This thread works through a 67-residue minibinder against a CUB domain-containing protein from Endopterygota. Everything here, complexes and binding effects alike, comes out of a computer; nobody has measured any of it.

Target sequence: MHLSAAIEDNTSAEYEIGIPIAGSPCSYTITPSLSINKTGVLISPTYPGAYPKDMSCTYQFLGESNQRVRLEFRDFDLFFGGPHCPFDYVKVYDGPDNSSALVGTYCGQQRNLVLYSSESSLFVHFYTLPRTANTQNRGFKGIYEFSESFVKLDFIRKYIDIT

Starting binder: NPMTPEEIAEELENVDWLLEYIEEAMAELRAALADGTADEEEARGMIQDLKVPREKFRARRAELRAQ

The starting design lays two helices against a patch of target loops. On helix 1, Glu13 and Asn14 meet the target's Arg131, the first through a salt bridge and the second through a hydrogen bond. Trp17 lies over the target's Leu129, Pro130 and Arg131, while Leu18, Tyr21 and Ile22 gather around its Phe87. Tyr21 also hydrogen-bonds to the backbone of the target's Pro86. On helix 2, Met46 and Asp49 reach the target's His84, Leu50 touches Pro86, and Pro53 and Phe57 close in on Phe87 from the other side. Each candidate below changes the incumbent, meaning the best design so far.

### Tyr21 to Met

The first candidate changes Tyr21, in the middle of helix 1. Its ring packs on the target's Phe87 and Leu129, and its side chain hydrogen-bonds to the backbone of Pro86.

Predicted verdict: impaired binder. The starting design stays the incumbent. The model gives no reliable placement for Met21, but methionine is greasy without being able to hydrogen-bond, so losing the polar contact probably costs something.

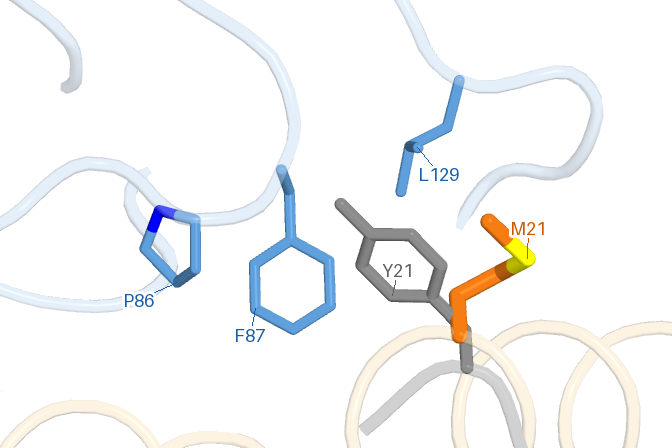
Tyr21 to Met beside the target's Pro86, Phe87 and Leu129, with the old side chain in gray, the new one in orange and the target in blue. Dashes in these pictures mark polar contacts in a single prediction; the discussion ignores those that don't recur across predictions.

### Asn14 to Asp, Met46 to Tyr

Asn14 hydrogen-bonds to the target's Arg131 from helix 1; Met46, on helix 2, packs on the target's His84.

Upon these two changes, the complex is predicted to form more readily, and the double mutant becomes the incumbent. Asp14 now makes a salt bridge with Arg131, as suits a negative group facing a positive one. Tyr46 still packs on His84, while Tyr21 loses its packing on Phe87. The gain belongs to the pair; nothing here separates them.

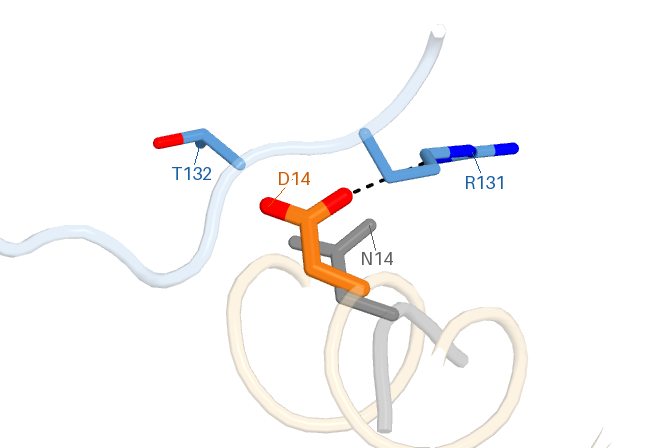
Asn14 to Asp, near the target's Arg131 and Thr132.

### Glu42 to Asp

Glu42 is on helix 2 and has no steady contact with the target. The change keeps the negative charge and shortens the side chain.

With Asp42 introduced into the incumbent, predicted binding is weakened, so the change is dropped. Asp42 touches nothing on the target either, and Tyr21 even regains its packing on Phe87. The contacts don't explain this result.

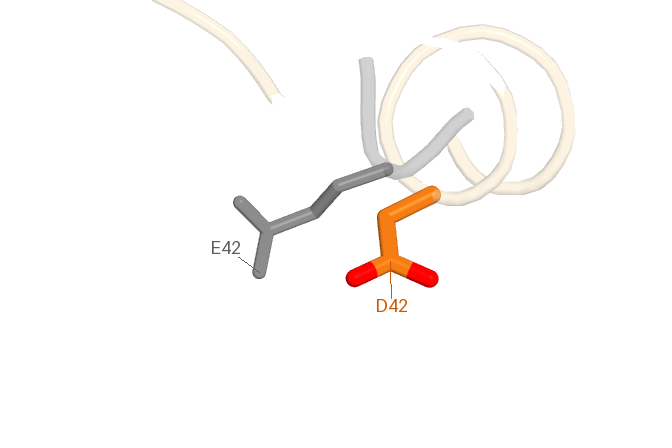
Glu42 to Asp, with no target residue close enough to be drawn.

### Ile22 to Val, Asp49 to Tyr, Phe57 to Ile

Ile22 packs on the target's Phe87, Asp49 on its Pro83, and Phe57 on its Phe79, Phe87 and Ala133.

Predicted verdict: a severely impaired binder, and the incumbent stands. None of the three new side chains is placed reliably. Two of the changes trim hydrophobic bulk near Phe87 and the third removes a negative charge, so any of them could contribute.

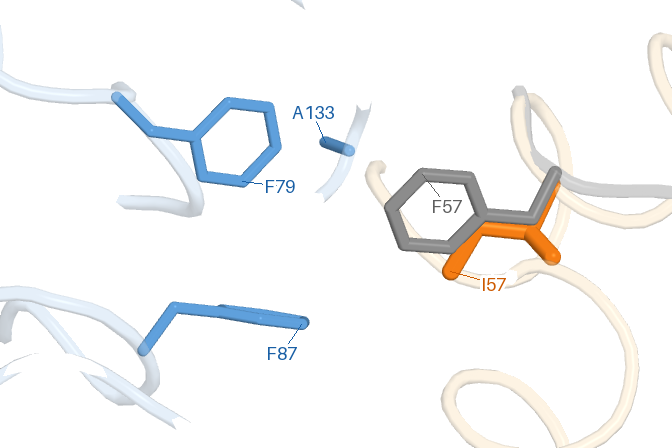
Phe57 to Ile, near the target's Phe79, Phe87 and Ala133.

### Asp14 to Phe, Ile22 to Leu, Phe57 to Tyr

Asp14 holds the salt bridge to the target's Arg131. Ile22 and Phe57 make the same Phe87-centered contacts as before.

Upon this triple change, the complex is predicted to form far less readily, and it goes no further. The new contacts can't be read with confidence. Phe14 can't offer Arg131 a charge or a side-chain hydrogen bond, which is a plausible part of the loss, but the other two changes may matter as much.

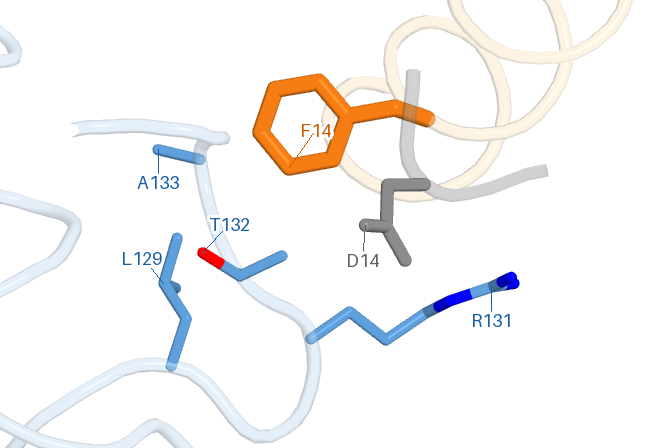
Asp14 to Phe, near the target's Leu129, Arg131, Thr132 and Ala133.

### Pro53 to Met

Pro53, on helix 2, packs on the target's Phe87 and nothing else.

Introduced into the incumbent, Met53 is predicted to improve binding by a large margin, and it is carried forward. It packs on Phe79 and Gly81 as well as Phe87. A longer, flexible, greasy side chain probably covers more of this hydrophobic surface than proline's compact ring. Around it, Tyr21 regains Phe87, Tyr46 adds Pro86, and Asp49 trades Pro83 for Gly82.

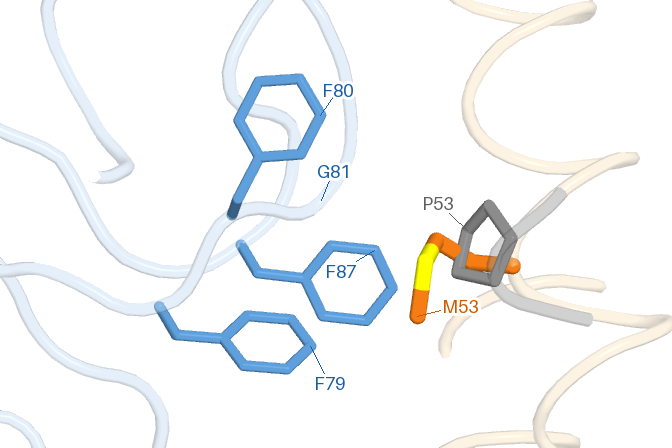
Pro53 to Met, among the target's Phe79, Phe80, Gly81 and Phe87.

### Leu18 to Tyr, Tyr21 to Arg

Leu18 packs on the target's Phe87, Thr132 and Ala133. Tyr21 packs on Phe87 and Leu129 and hydrogen-bonds to the backbone of Pro86.

Predicted verdict: a severely impaired binder, so the incumbent keeps both original residues. Neither new side chain has a trustworthy position. Arginine would bring a positive charge to a largely greasy spot, and tyrosine is much bulkier than leucine; the two effects can't be told apart.

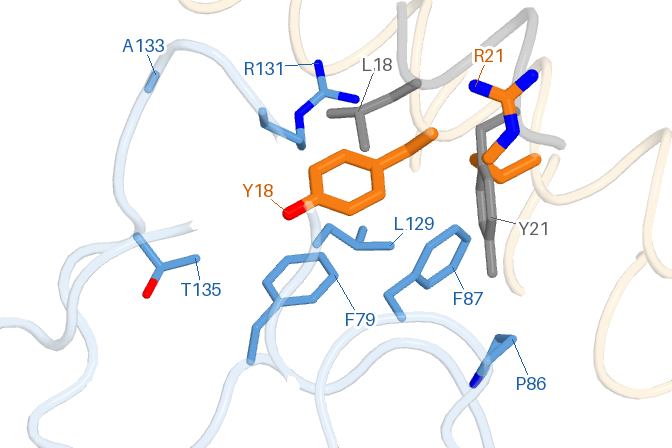
Leu18 to Tyr and Tyr21 to Arg, with the target's Phe79, Pro86, Phe87, Leu129, Arg131, Ala133 and Thr135.

### Tyr46 to Met, Asp49 to Trp

Tyr46 packs on the target's His84 and Pro86. Asp49 packs on Gly82, His84 and Pro86, and hydrogen-bonds to both the side chain and the backbone of His84.

Upon these changes, the complex is predicted to form far less readily, and the incumbent is unchanged. The model can't settle either new residue. Tryptophan is large and lacks the carboxylate that serves His84, a likely cost, though the pair was tested only together.

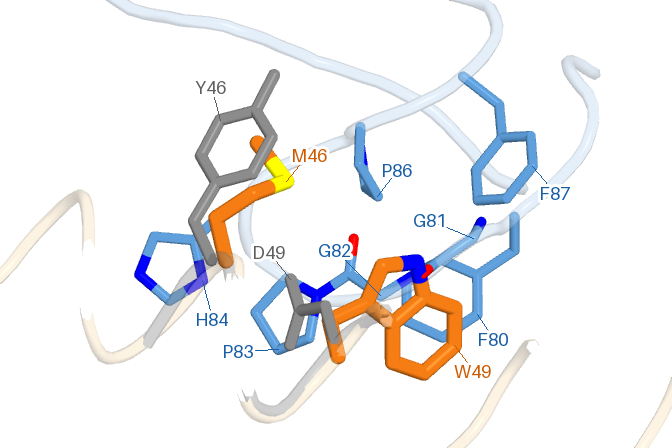
Tyr46 to Met and Asp49 to Trp, near the target's Phe80 through His84, Pro86 and Phe87.

### Glu13 to Gln, Asp49 to Glu, Met53 to Glu

Glu13 makes a salt bridge with the target's Arg131, Asp49 serves His84, and Met53 packs on Phe79, Gly81 and Phe87.

With all three in place, predicted binding is greatly weakened, and the changes are discarded. No new contact is reliable. Glutamine gives up the charge facing Arg131, and Glu53 puts a charge where a greasy side chain sat between aromatic rings. Both look unfavorable, but the blame can't be divided.

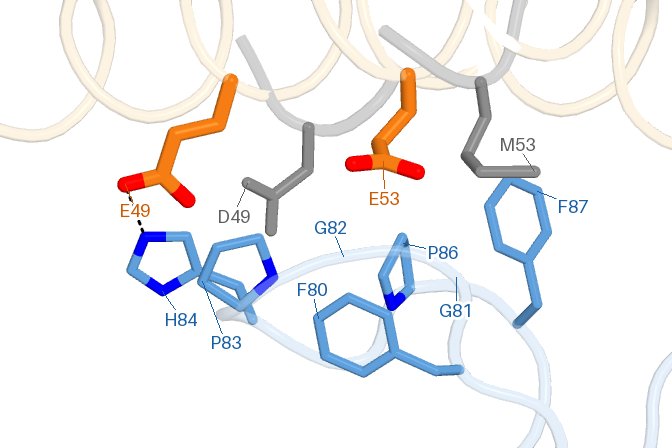
Asp49 to Glu and Met53 to Glu, near the target's Phe80 through His84, Pro86 and Phe87.

### Tyr21 to Leu, Ile22 to Tyr

These neighbors both pack on the target's Phe87; Tyr21 adds Leu129 and the hydrogen bond to Pro86's backbone.

Predicted verdict: a severely impaired binder, and the incumbent remains. Leu21 keeps its packing but loses the hydrogen bond. Tyr22 gains one, to the backbone of Gly81, yet the whole binder shifts, and Asp49 loses its hydrogen bond to His84's backbone. The new bond apparently doesn't repay the disruption.

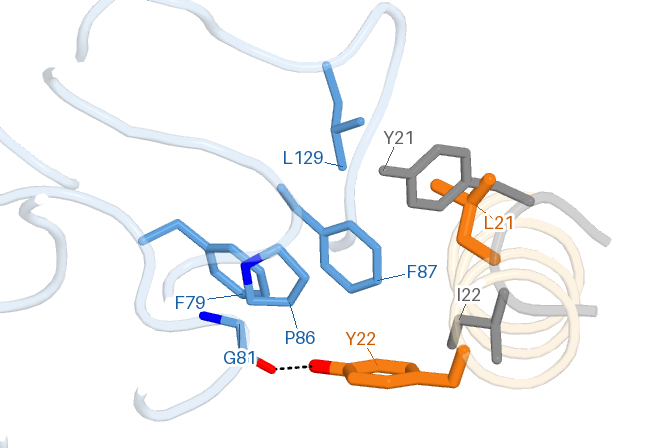
Tyr21 to Leu and Ile22 to Tyr, near the target's Phe79, Gly81, Pro86, Phe87 and Leu129.

### Trp17 to Glu

Trp17, on helix 1, packs on the target's Pro130 and Arg131.

Upon this single change, the complex is predicted to form far less readily, so Trp17 stays. Glu17 still packs on Arg131 but no longer covers Pro130, and the salt bridges from Glu13 and Asp14 disappear. A negative charge near Arg131 evidently doesn't make up for the broad aromatic surface.

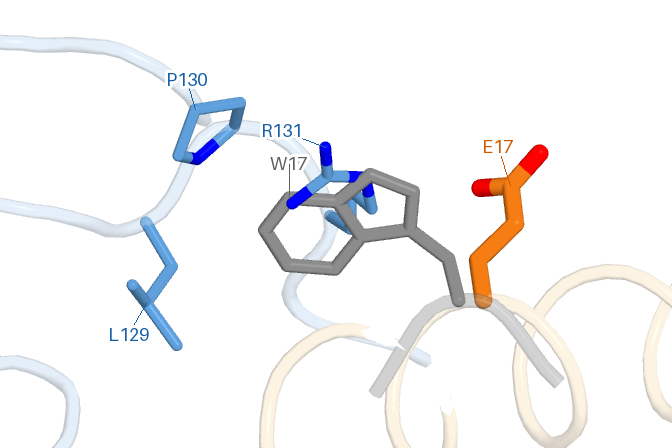
Trp17 to Glu, near the target's Leu129, Pro130 and Arg131.

### Glu13 to Asp, Tyr21 to Lys, Tyr46 to Met

Glu13 pairs with the target's Arg131, Tyr21 sits against Phe87, Leu129 and Pro86, and Tyr46 packs on His84 and Pro86.

Put into the incumbent together, these changes are predicted to weaken binding severely, and none is kept. The new side chains have no dependable placement. Lysine swaps an aromatic ring for a positively charged chain, which fits the greasy surroundings poorly, but the other changes can't be cleared.

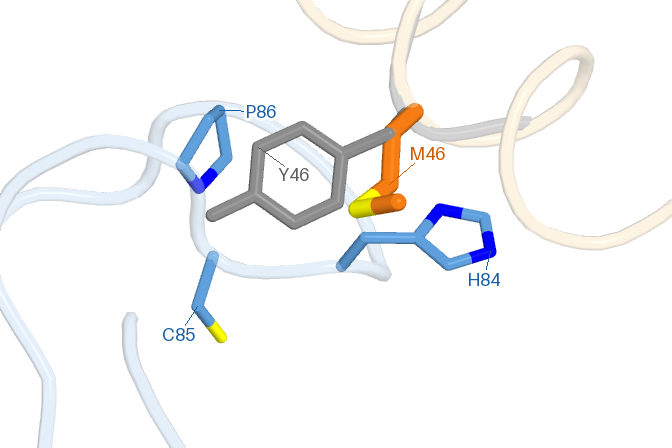
Tyr46 to Met, near the target's His84, Cys85 and Pro86.

### Leu18 to Ala

Leu18 packs on the target's Phe87, Thr132 and Ala133 from helix 1.

Predicted verdict: a severely impaired binder, and Leu18 is retained. Ala18 isn't confidently placed. This change stands alone, so the loss is its own: alanine is probably too small to fill the space leucine occupies.

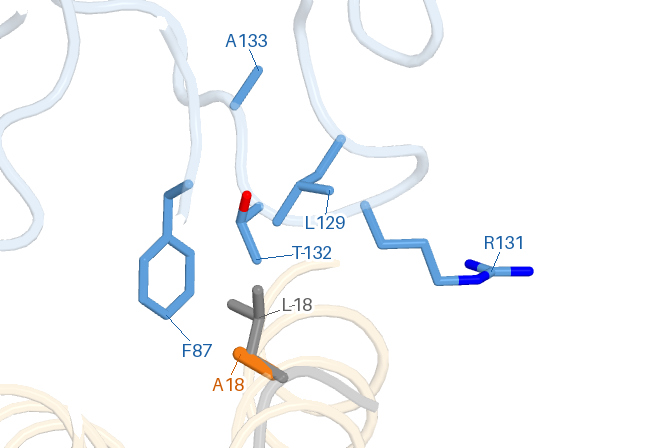
Leu18 to Ala, near the target's Phe87, Leu129, Arg131, Thr132 and Ala133.

### Glu11 to Asp, Leu18 to Met

Glu11, near the start of helix 1, packs on and hydrogen-bonds to the target's Asn134. Leu18 makes the contacts just described.

Upon the double change, the complex is predicted to form far less readily, and the incumbent holds. The shorter Asp11 makes only slight contact with Asn134. Met18 packs on Phe87 and Leu129 but leaves Thr132 and Ala133. Either loss could matter.

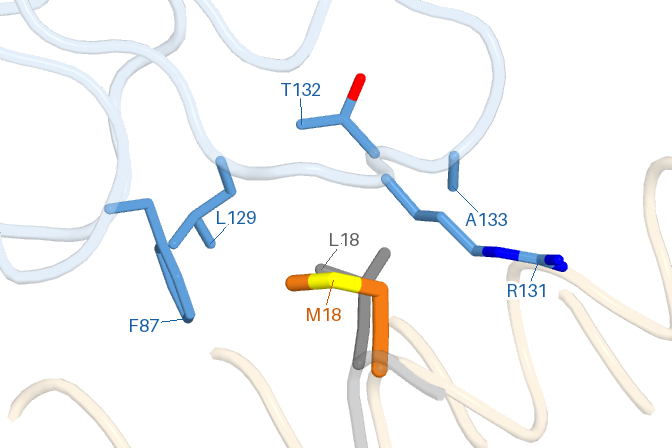
Leu18 to Met, near the target's Phe87, Leu129, Arg131, Thr132 and Ala133.

### Glu11 to Arg, Asp14 to Glu, Leu50 to Ile

Glu11 contacts the target's Asn134, Asp14 forms a salt bridge with Arg131, and Leu50, on helix 2, packs on Pro86 and Phe87.

This trio is predicted to weaken binding greatly, and it is set aside. Arg11 finds no steady partner, Glu14 only grazes Lys53, Arg131 and Thr132, and Ile50 keeps Pro86 but not Phe87. Glu14 has the same charge as Asp14, so charge alone doesn't secure the contact.

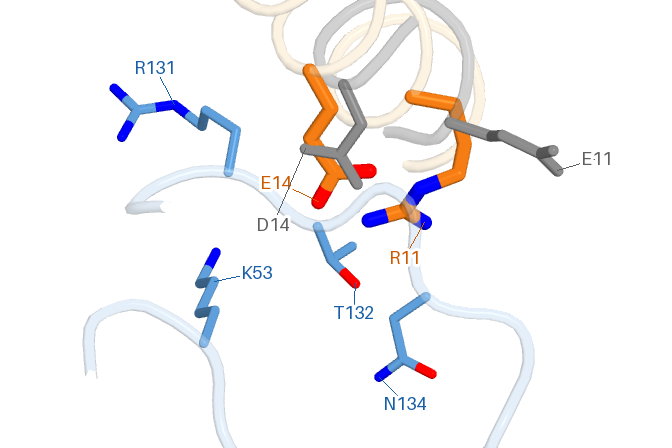
Glu11 to Arg and Asp14 to Glu, near the target's Lys53, Arg131, Thr132 and Asn134.

### Asp14 to Asn

This candidate puts the starting residue back at position 14, where Asp14 packs on the target's Arg131 and pairs with its charge.

Predicted verdict: equivalent binder. The incumbent keeps Asp14. Asn14 still packs on Arg131 and replaces the salt bridge with a hydrogen bond, which seems to serve about as well here.

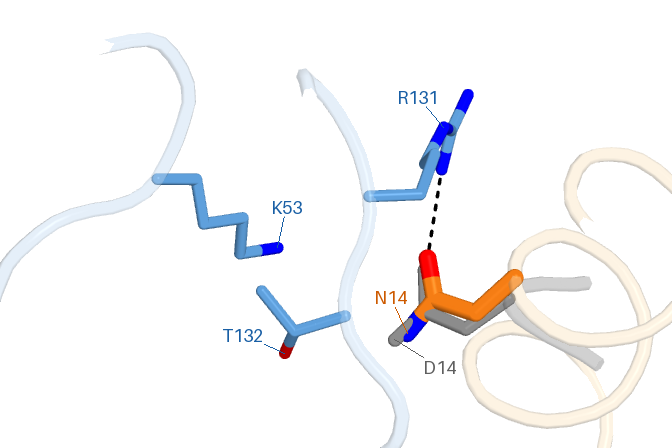
Asp14 to Asn, near the target's Lys53, Arg131 and Thr132.

### Ala31 to Lys, Tyr46 to Met, Arg58 to Leu

Tyr46 packs on the target's His84 and Pro86. Ala31, on helix 1, and Arg58, on helix 2, have no steady target contact.

Upon these changes, the complex is predicted to form more readily, and all three join the incumbent. Met46 packs on the same two residues as Tyr46, and positions 31 and 58 still touch nothing steadily. The contacts don't show where the gain arises.

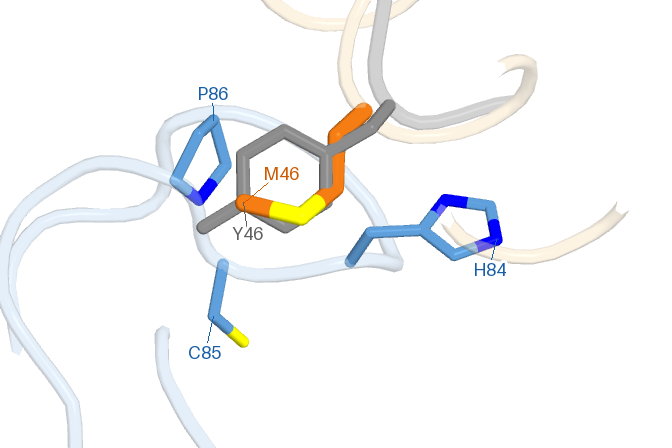
Tyr46 to Met, near the target's His84, Cys85 and Pro86.

### Leu50 to Ile, Phe57 to Met

Leu50 packs on the target's Pro86 and Phe87; Phe57 packs on Phe87 and Ala133.

Introduced into the incumbent, the pair is predicted to weaken binding severely, and it is rejected. Ile50 keeps only Pro86, and Met57 has no steady contact. Leu18 also loses Ala133, and Tyr21 loses its hydrogen bond. Less hydrophobic cover over Phe87 is the likely common thread.

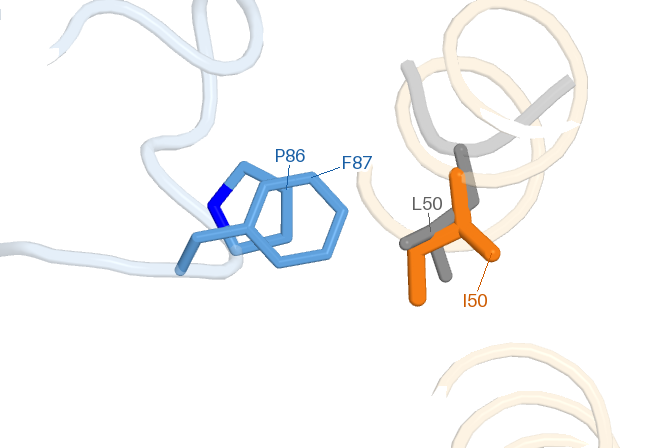
Leu50 to Ile, near the target's Pro86 and Phe87.

### The best design and what this target wants

The overall best is the incumbent carrying Lys31, Met46 and Leu58 along with Asp14 and Met53. It is predicted to bind far better than the start, through a confidently modelled interface.

Final binder: NPMTPEEIAEELEDVDWLLEYIEEAMAELRKALADGTADEEEARGMIQDLKVMREKFLARRAELRAQ

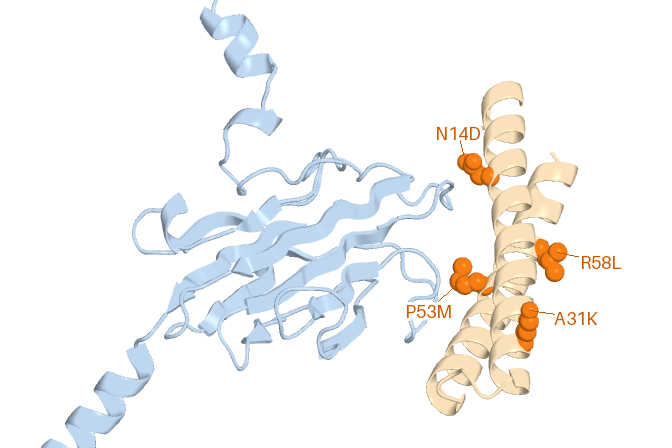
The whole final complex, with the target in pale blue, the binder in pale orange and the side chains that differ from the start as orange spheres.

The predictions favor a greasy, well-filled surface around the target's Phe87, framed by polar contacts. Single changes give the firmest lessons. Position 53 wants a long, flexible hydrophobic side chain, position 18 more bulk than alanine, and position 17 a broad aromatic. Position 21 favors tyrosine, which joins ring packing to a hydrogen bond; methionine alone falls short, and leucine, arginine and lysine fail in combinations.

Other lessons are less certain, because the changes came in groups. Keeping Ile22, Leu50 and Phe57 looks wise, as does keeping Asp49 for His84. Facing Arg131, Glu13 seems worth holding, while position 14 accepts either Asp or Asn. Position 46 tolerates Met or Tyr over His84. Glu11 may help through Asn134, and Glu42 is better left alone for reasons the contacts don't reveal. The benefit of Lys31 and Leu58 remains unassigned.

What to avoid, on these predictions, is trimming the side chains around Phe87, placing charges among them, or trading Trp17 for one more negative charge near Arg131.